The target was a bacterial TIGR00725 family protein.

Target sequence: MAAAEEVGRLVAERGGVIVTGGRFGVMEAASRGAKAADGLTVGFLPAMDPKTANAYVDLVFPTGLGRARNLLTARSCDALIMIGGSCGTLNELTIAYAEARPVVILKGSGGWADRIIPCLQDGKYLDERQTVEISIAETPSAAVEMAFALATDASREAIPDRP

Starting minibinder sequence: MRSLEEELRWIEELSEALGIYIKINGYLDGFPKTEEEWEEALRKGKKREEVIRRYVRGEATWEEVLEEFRKHKKFEEKYKDTKFLSVV

Computed backbone of the complex, before any changes:
Amino acid sequence: MAAAEEVGRLVAERGGVIVTGGRFGVMEAASRGAKAADGLTVGFLPAMDPKTANAYVDLVFPTGLGRARNLLTARSCDALIMIGGSCGTLNELTIAYAEARPVVILKGSGGWADRIIPCLQDGKYLDERQTVEISIAETPSAAVEMAFALATDASREAIPDRP
Amino acid sequence: MRSLEEELRWIEELSEALGIYIKINGYLDGFPKTEEEWEEALRKGKKREEVIRRYVRGEATWEEVLEEFRKHKKFEEKYKDTKFLSVV
């Protein structure tokens, strides 16, 4: 929670926009951190009711997709930062990886963020496709710095299955 | 005398715009205070909802969503070249 709030604050301080699933836990903490720095927040909700968003979401996307909404959270960004997490977070990691989006894992944040690190091929890939190199950060500050650096790289081509 | 159908439609439209507008009010155009501002908020809210629904259905691009949001002065001034970072 504290790490997610710190990441949210740092992203907003750099003029970035936080994107989450709009619900509880890491999603709420990151959004709260961003709001503390006067940032803009986006949420892709599993339900159709926009009132189910946590109090810190400015732009509400009520999808009605249930857990399938993870596709939208993972692909509606220039880079993805993984903090802790259950199977839903792992799902979002794999989606971002498959679409070659920049990924930063915050080491020491628990959950699947820590569990997946020893499973990475050559310390940076989820499989032999090597769609994108996964970065690992030791601190919230490093995670945000890496995410912005990777998001600025203009060399990545559009992924064919993008809308 | 307004029909019940007309009153219900007006209430529904205002509630949708109010709900969406209130959640993003601090970043876009501020809370509406006059009838004219309420009418504009309703119009903008309906356009935003439409592009969001199209994006969710795969019928619009993320760029089309951003273009609709850039029509708000505060958004365009502050966020036109920003980066979107997902935290999961």

All structures and effects on binding described here were computed from predictions of the interface, and none was measured.

The first trial was F84S, and the predicted binding was weaker than that of the starting design. In the binder's terminal strand, F84 had laid its ring against target V17 and V19 while its backbone hydrogen-bonded to target D78. The serine variant could not be placed reliably on the target. Serine can make the same backbone bonds, so the likely loss was the ring's hydrophobic cover over the valines.

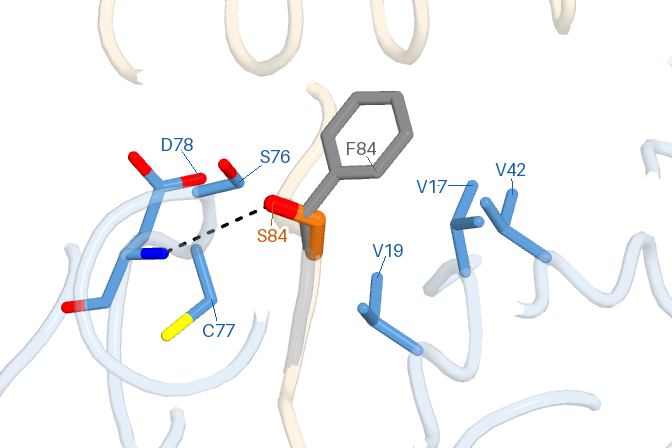
F84S is shown near target V17, V19 and D78, with the old side chain in gray, the new one in orange and target residues in blue. Throughout, dashed lines are the polar contacts of just the one model drawn; the text counts only contacts that most of the models share.

What L85Y/V88T did to modelled binding was weaken it. Both strand positions had faced largely nonpolar surroundings: binder L85 met target V11, A79, A147 and F148, and binder V88 met target L80, M82, T89 and E92. No dependable pose emerged. Tyrosine may have been too large, or the threonine hydroxyl costly to bury, but the pairing left the cause open.

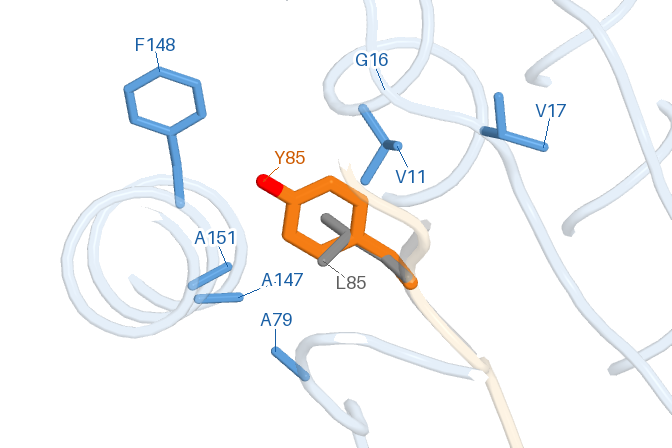
L85Y is shown among target V11, A79, A147 and F148.

The binder with K23V/K83L was predicted to underperform the running best, still the starting design. Its loop residue K23 had only grazed the target around D58 and V60, whereas K83 had rested against target D78, F148 and A151. Removing a positive charge beside an aspartate could have hurt, although the variant's placement was too uncertain to confirm this.

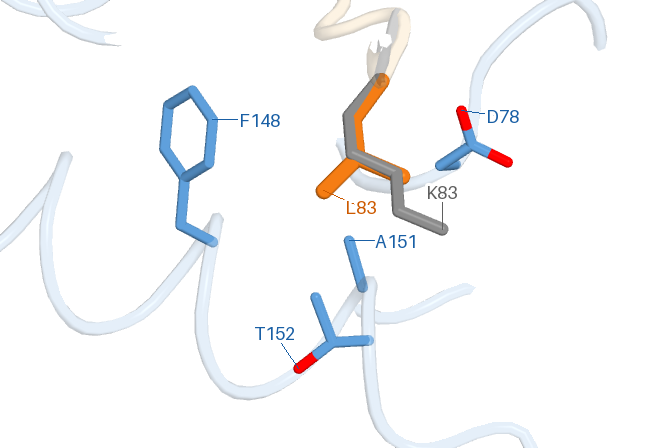
K83L is shown beside target D78, F148 and A151.

Incorporating V56G/S86N reduced the expected affinity. Binder V56, in the second helix, had contacted target T63, L65 and L72. Binder S86 had fitted against target C77 and L80 and hydrogen-bonded to the backbone of target T73. With no trustworthy complex to inspect, the cause stayed uncertain: glycine may have removed packing and loosened the helix, or asparagine may have crowded a space suited to serine.

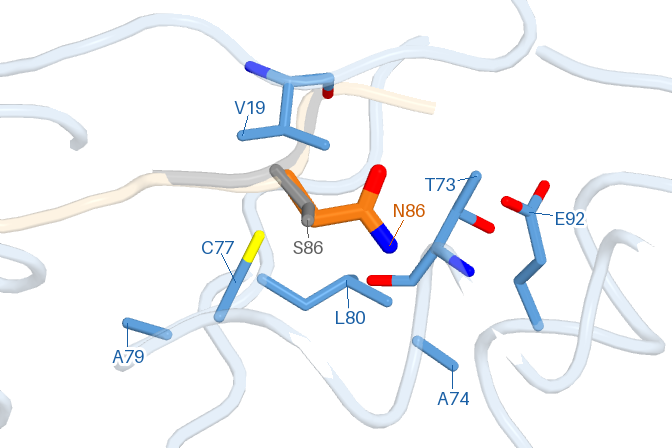
S86N is shown with target T73, C77, A79 and L80.

In silico, Y79V/K83R lowered affinity for the target. From the binder's fourth helix, Y79 had covered target V17 and L40 and hydrogen-bonded to the L40 backbone. Valine has neither the reach nor the hydroxyl, whereas arginine preserved the charge at binder position 83. That made Y79V the likelier cause, though the variant gave no reliable structure.

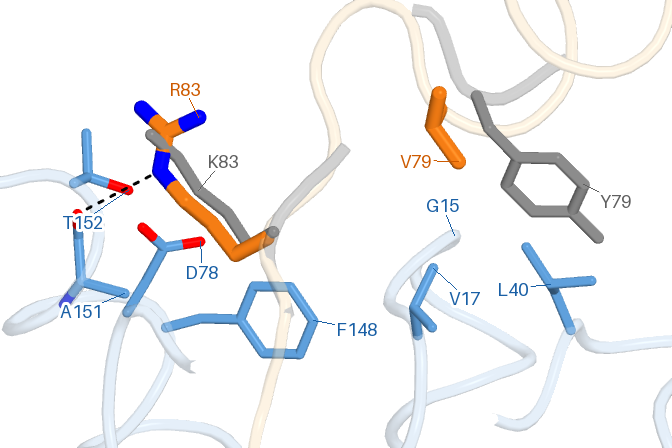
K83R and Y79V are shown with target V17, L40, D78 and F148.

For Y79V/S86I, the computed call was again weaker binding than the running best, and the pose was unresolved. Besides losing the tyrosine, the binder had exchanged the small serine that bonded to target T73 for a branched side chain unable to hydrogen-bond. Either substitution could have accounted for the result.

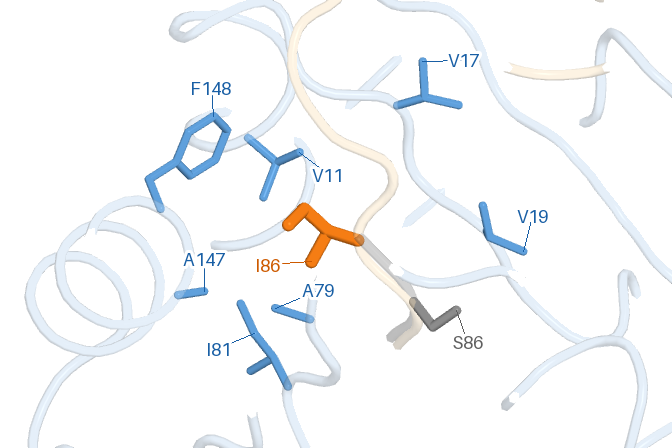
S86I is shown with target V17, V19, A79 and I81.

What V56I/V87I did to predicted binding was leave it about as it was. Binder I87 kept the valine's contacts with target A30 and I83 and also reached target I18 and I81. Binder I56 held on to target T63 and L72 but lost L65. A gain and a loss may have cancelled, or both may have mattered little. Neither substitution was carried forward from this trial.

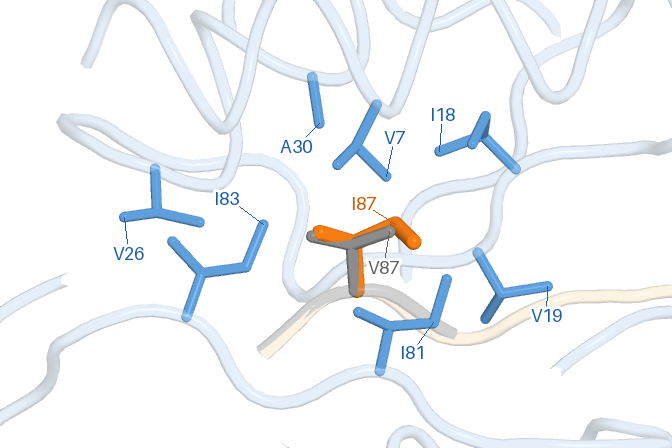
V87I is shown among target I18, A30, I81 and I83.

The binder with I24K fell short of the running best in predicted binding. Its loop residue I24 had leaned on target L59, and with lysine there the complex could not be modelled with confidence. Because this substitution stood alone, it suggested that a charged, flexible side chain was a poor partner for this hydrophobic stretch of target strand.

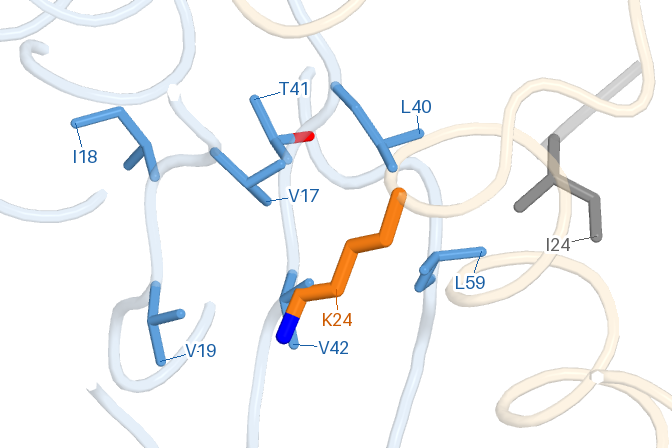
I24K is shown on the earlier design's pose, near target L40, V42 and L59.

Incorporating F84D/V88W reduced the computed affinity and left no credible placement. Aspartate at binder position 84 removed the ring from target V17 and V19 and would have brought a negative charge close to target D78. Tryptophan at binder position 88 may have overfilled the space that valine occupied between target L80, M82 and T89. The two effects could not be separated.

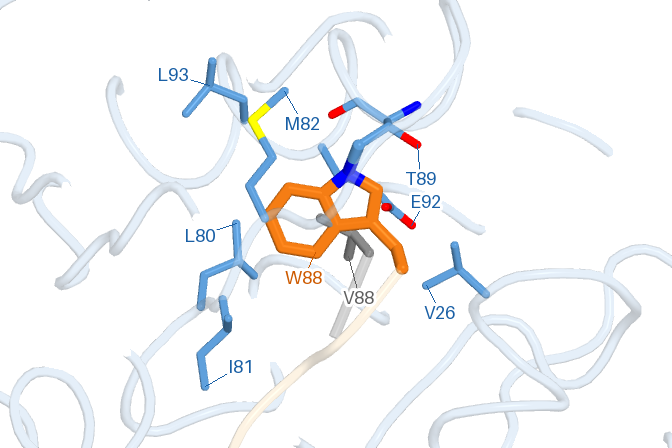
V88W is shown with target L80, M82, T89 and E92.

In silico, E7L/K23P raised affinity for the target, and this variant became the running best. In the binder's first helix, E7 had made no steady contact, while L7 brushed target F44 and S76. Binder P23 settled against target P62, whereas lysine had only skimmed the surface. The pose also shifted: binder W10 gained target L72 and R75, and the backbone of binder M1 bonded to target D78. In exchange, binder F75 left target L40, and binder K78 lost its hydrogen bond to target D38. A stiffer loop and a less polar helix face plausibly favored the new arrangement, but neither substitution could be credited separately.

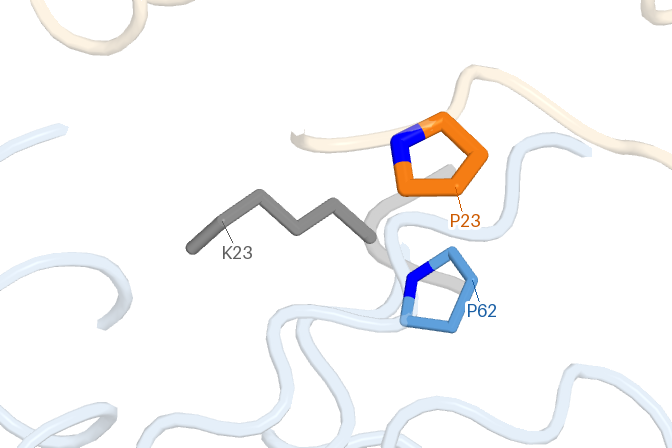
K23P is shown beside target P62, with the old binder laid onto the new pose.

For V87I alone, the computed call was improved binding, and the substitution was kept. As before, isoleucine retained the backbone bond to target V19 and the contacts with target A30 and I83 while adding I18 and I81. Its extra carbon probably filled spare room in a hydrophobic pocket. The earlier tie may have reflected a cost of V56I or the different pose of that design.

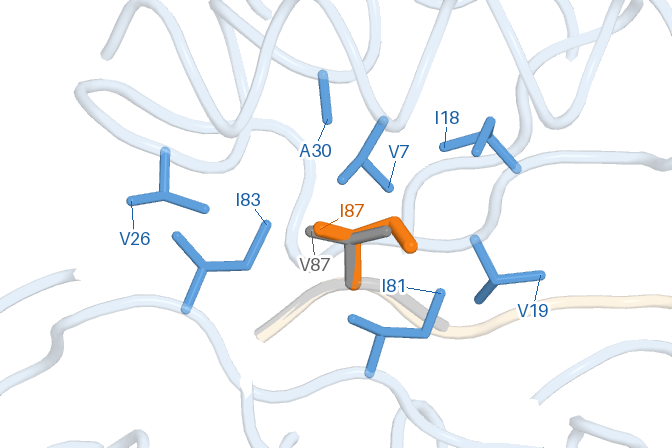
V87I is shown with target I18, V19, A30, I81 and I83.

What G26F/K83R did to modelled binding was strengthen it, and both substitutions joined the running best. In the binder's loop, G26 had hardly met the target, whereas F26 set a ring against target L59. Binder R83 kept the lysine's contacts with target D78, F148 and A151. Elsewhere, binder F75 returned to target L40 and binder L28 left target D58. The new cover over a leucine was a plausible source of the gain, although arginine may also have contributed.

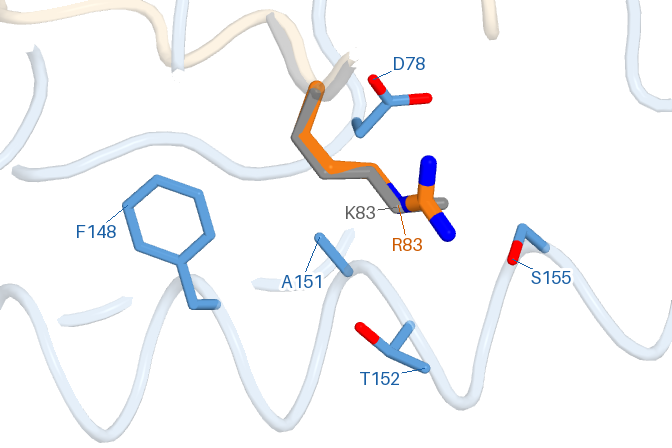
K83R is shown beside target D78, F148, A151 and T152.

The binder with W38F/E76L was predicted to outbind the running best by a large margin, and it took that place. In the second helix, binder W38 had touched target P50 and K51; the smaller F38 kept only K51, while binder N25 picked up P50 and binder L28 regained target D58. In the fourth helix, E76 had lacked a stable partner, and L76 only just reached target L40. The smaller ring may have let the loop settle, and leucine may have suited its surroundings better than a charge, but these modest contact changes did not explain so large a gain.

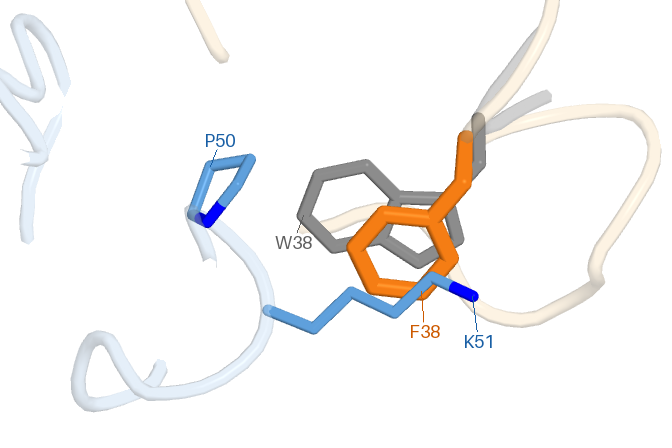
W38F is shown with target P50 and K51.

Incorporating W10Y/Y79L sharply reduced the expected affinity. Binder W10 had spanned target L72, R75 and S76, whereas Y10, in a shifted pose, met target F44 and S76 and bonded to the S76 backbone. Binder L79 still touched target L40 but lost both target V17 and the tyrosine's hydrogen bond. Binder R2 gained a salt bridge to target D78, yet binder M1 and L7 lost contacts and binder R9 came near the like charges of target R75 and R101. Every variant lacking Y79 had fared worse, though always with a second substitution present.

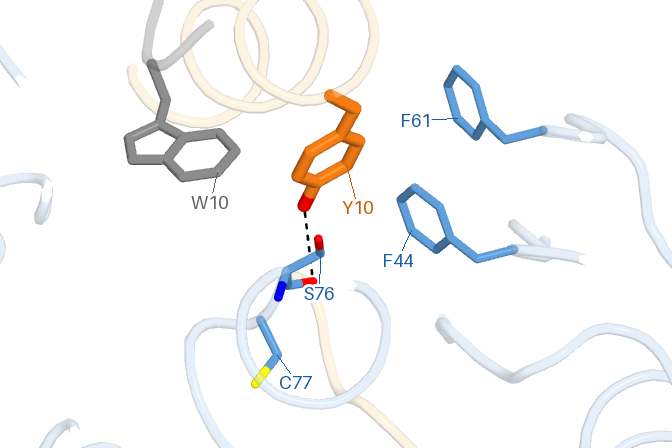
W10Y is shown near target F44, F61 and S76, with the old binder laid onto the new pose.

In silico, Y27F greatly lowered affinity for the target. The binder's loop residue Y27 had rested on target V60, paired its backbone with target D58 and hydrogen-bonded to the backbone of target P50. Phenylalanine lacks only the hydroxyl, yet the variant could not be positioned reliably. That hydroxyl therefore appeared important for holding the loop in place.

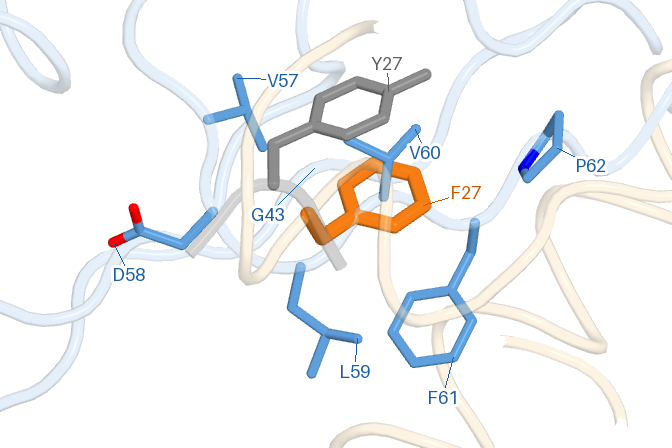
Y27F is shown on the earlier design's pose, near target D58, L59 and V60.

For I20N/R83I, the computed call was much weaker binding. Binder position 20, in a loop, made only glancing contact, with target L65 before and T63 after. Binder I83 kept the arginine's neighbors, target D78, F148, A151 and T152, but gave up the positive charge and a hydrogen bond to the A151 backbone. Hydrogen bonds from binder Y79 to target L40 and from binder F84 to target A79 also vanished, despite some new packing elsewhere. Together with the K83L variant, this suggested a preference for a long basic side chain, though neither trial isolated it.

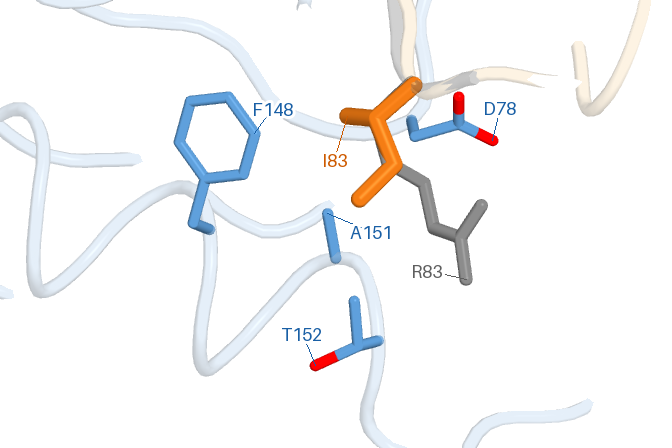
R83I is shown beside target D78, F148, A151 and T152.

What T82I did to predicted binding was weaken it. Just before the terminal strand, binder T82 had touched target V17 and hydrogen-bonded to the backbone of target G15. Isoleucine preserved only the packing. Farther away, binder Y27 lost its bond to target P50 and binder L28 left target D58. The threonine hydroxyl seemed to be worth more here than added hydrophobic bulk.

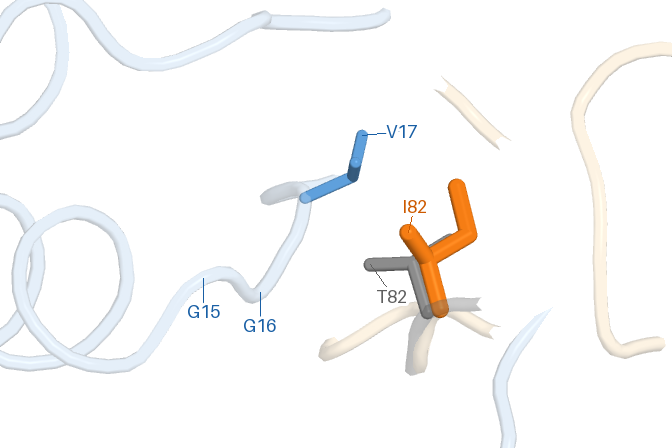
T82I is shown with target G15, G16 and V17.

The binder with F38Y/W62Y was expected to bind less well than the running best. Binder Y38 contacted target K51 just as phenylalanine had. Binder W62, in the third helix, had touched target F61 and S76 in the starting design, but by now neither it nor its replacement made lasting contact. The contacts did not explain the decline.

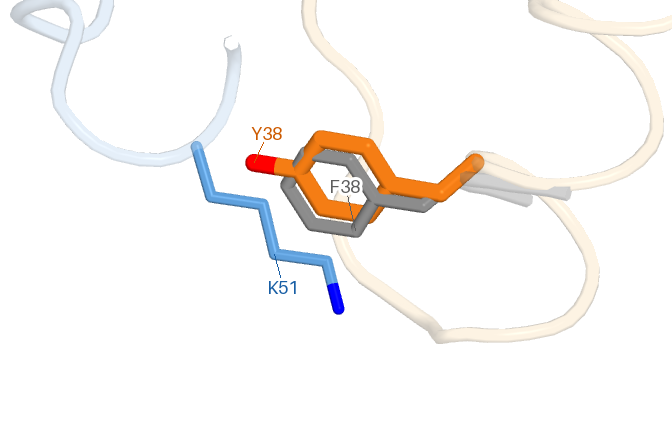
F38Y is shown beside target K51.

The overall best design carried E7L/K23P/G26F/W38F/E76L/K83R/V87I. It was predicted to bind far better than the start, and its interface was modelled with confidence.

Final sequence: MRSLEELLRWIEELSEALGIYIPINFYLDGFPKTEEEFEEALRKGKKREEVIRRYVRGEATWEEVLEEFRKHKKFLEKYKDTRFLSIV

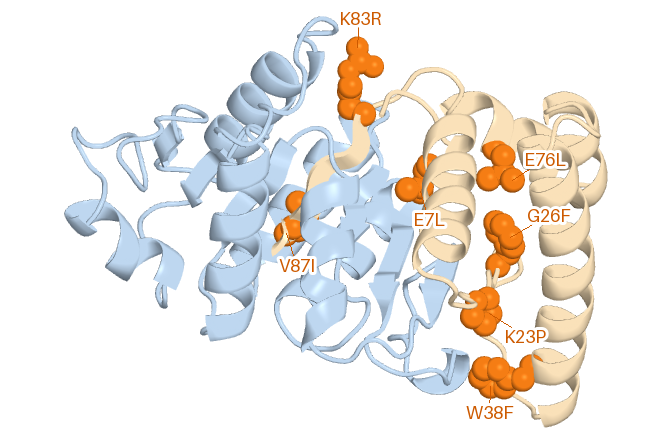
The whole final complex is shown with the target in pale blue, the binder in pale orange and the side chains that differ from the start as orange spheres.

The predictions favored a binder whose strand, positions 83 to 88, paired its backbone with target V17 and V19 on one side and target D78, A79, I81 and I83 on the other. Along that binder strand, they preferred a basic residue at 83, an aromatic ring at 84, leucine at 85, a small serine at 86, a pocket-filling isoleucine at 87 and a compact valine at 88. Single substitutions supported the choices at 84 and 87, while the rest were inferred from pairs.

Outside the strand, the predictions favored hydroxyls that reached the target backbone, at binder Y27, T82 and probably Y79. They also favored a largely hydrophobic loop, with binder P23, I24 and F26 lying along target L59 to P62. Binder W10 covered target L72, R75 and S76, and nonpolar residues at binder positions 7, 38 and 76 accompanied the gains. The changes to avoid, by these predictions, were removing those hydroxyls, placing a charge at binder position 24, trading the ring at 84 for a small polar group and, less certainly, losing the charge at 83 or enlarging the side chains at 85, 86 and 88.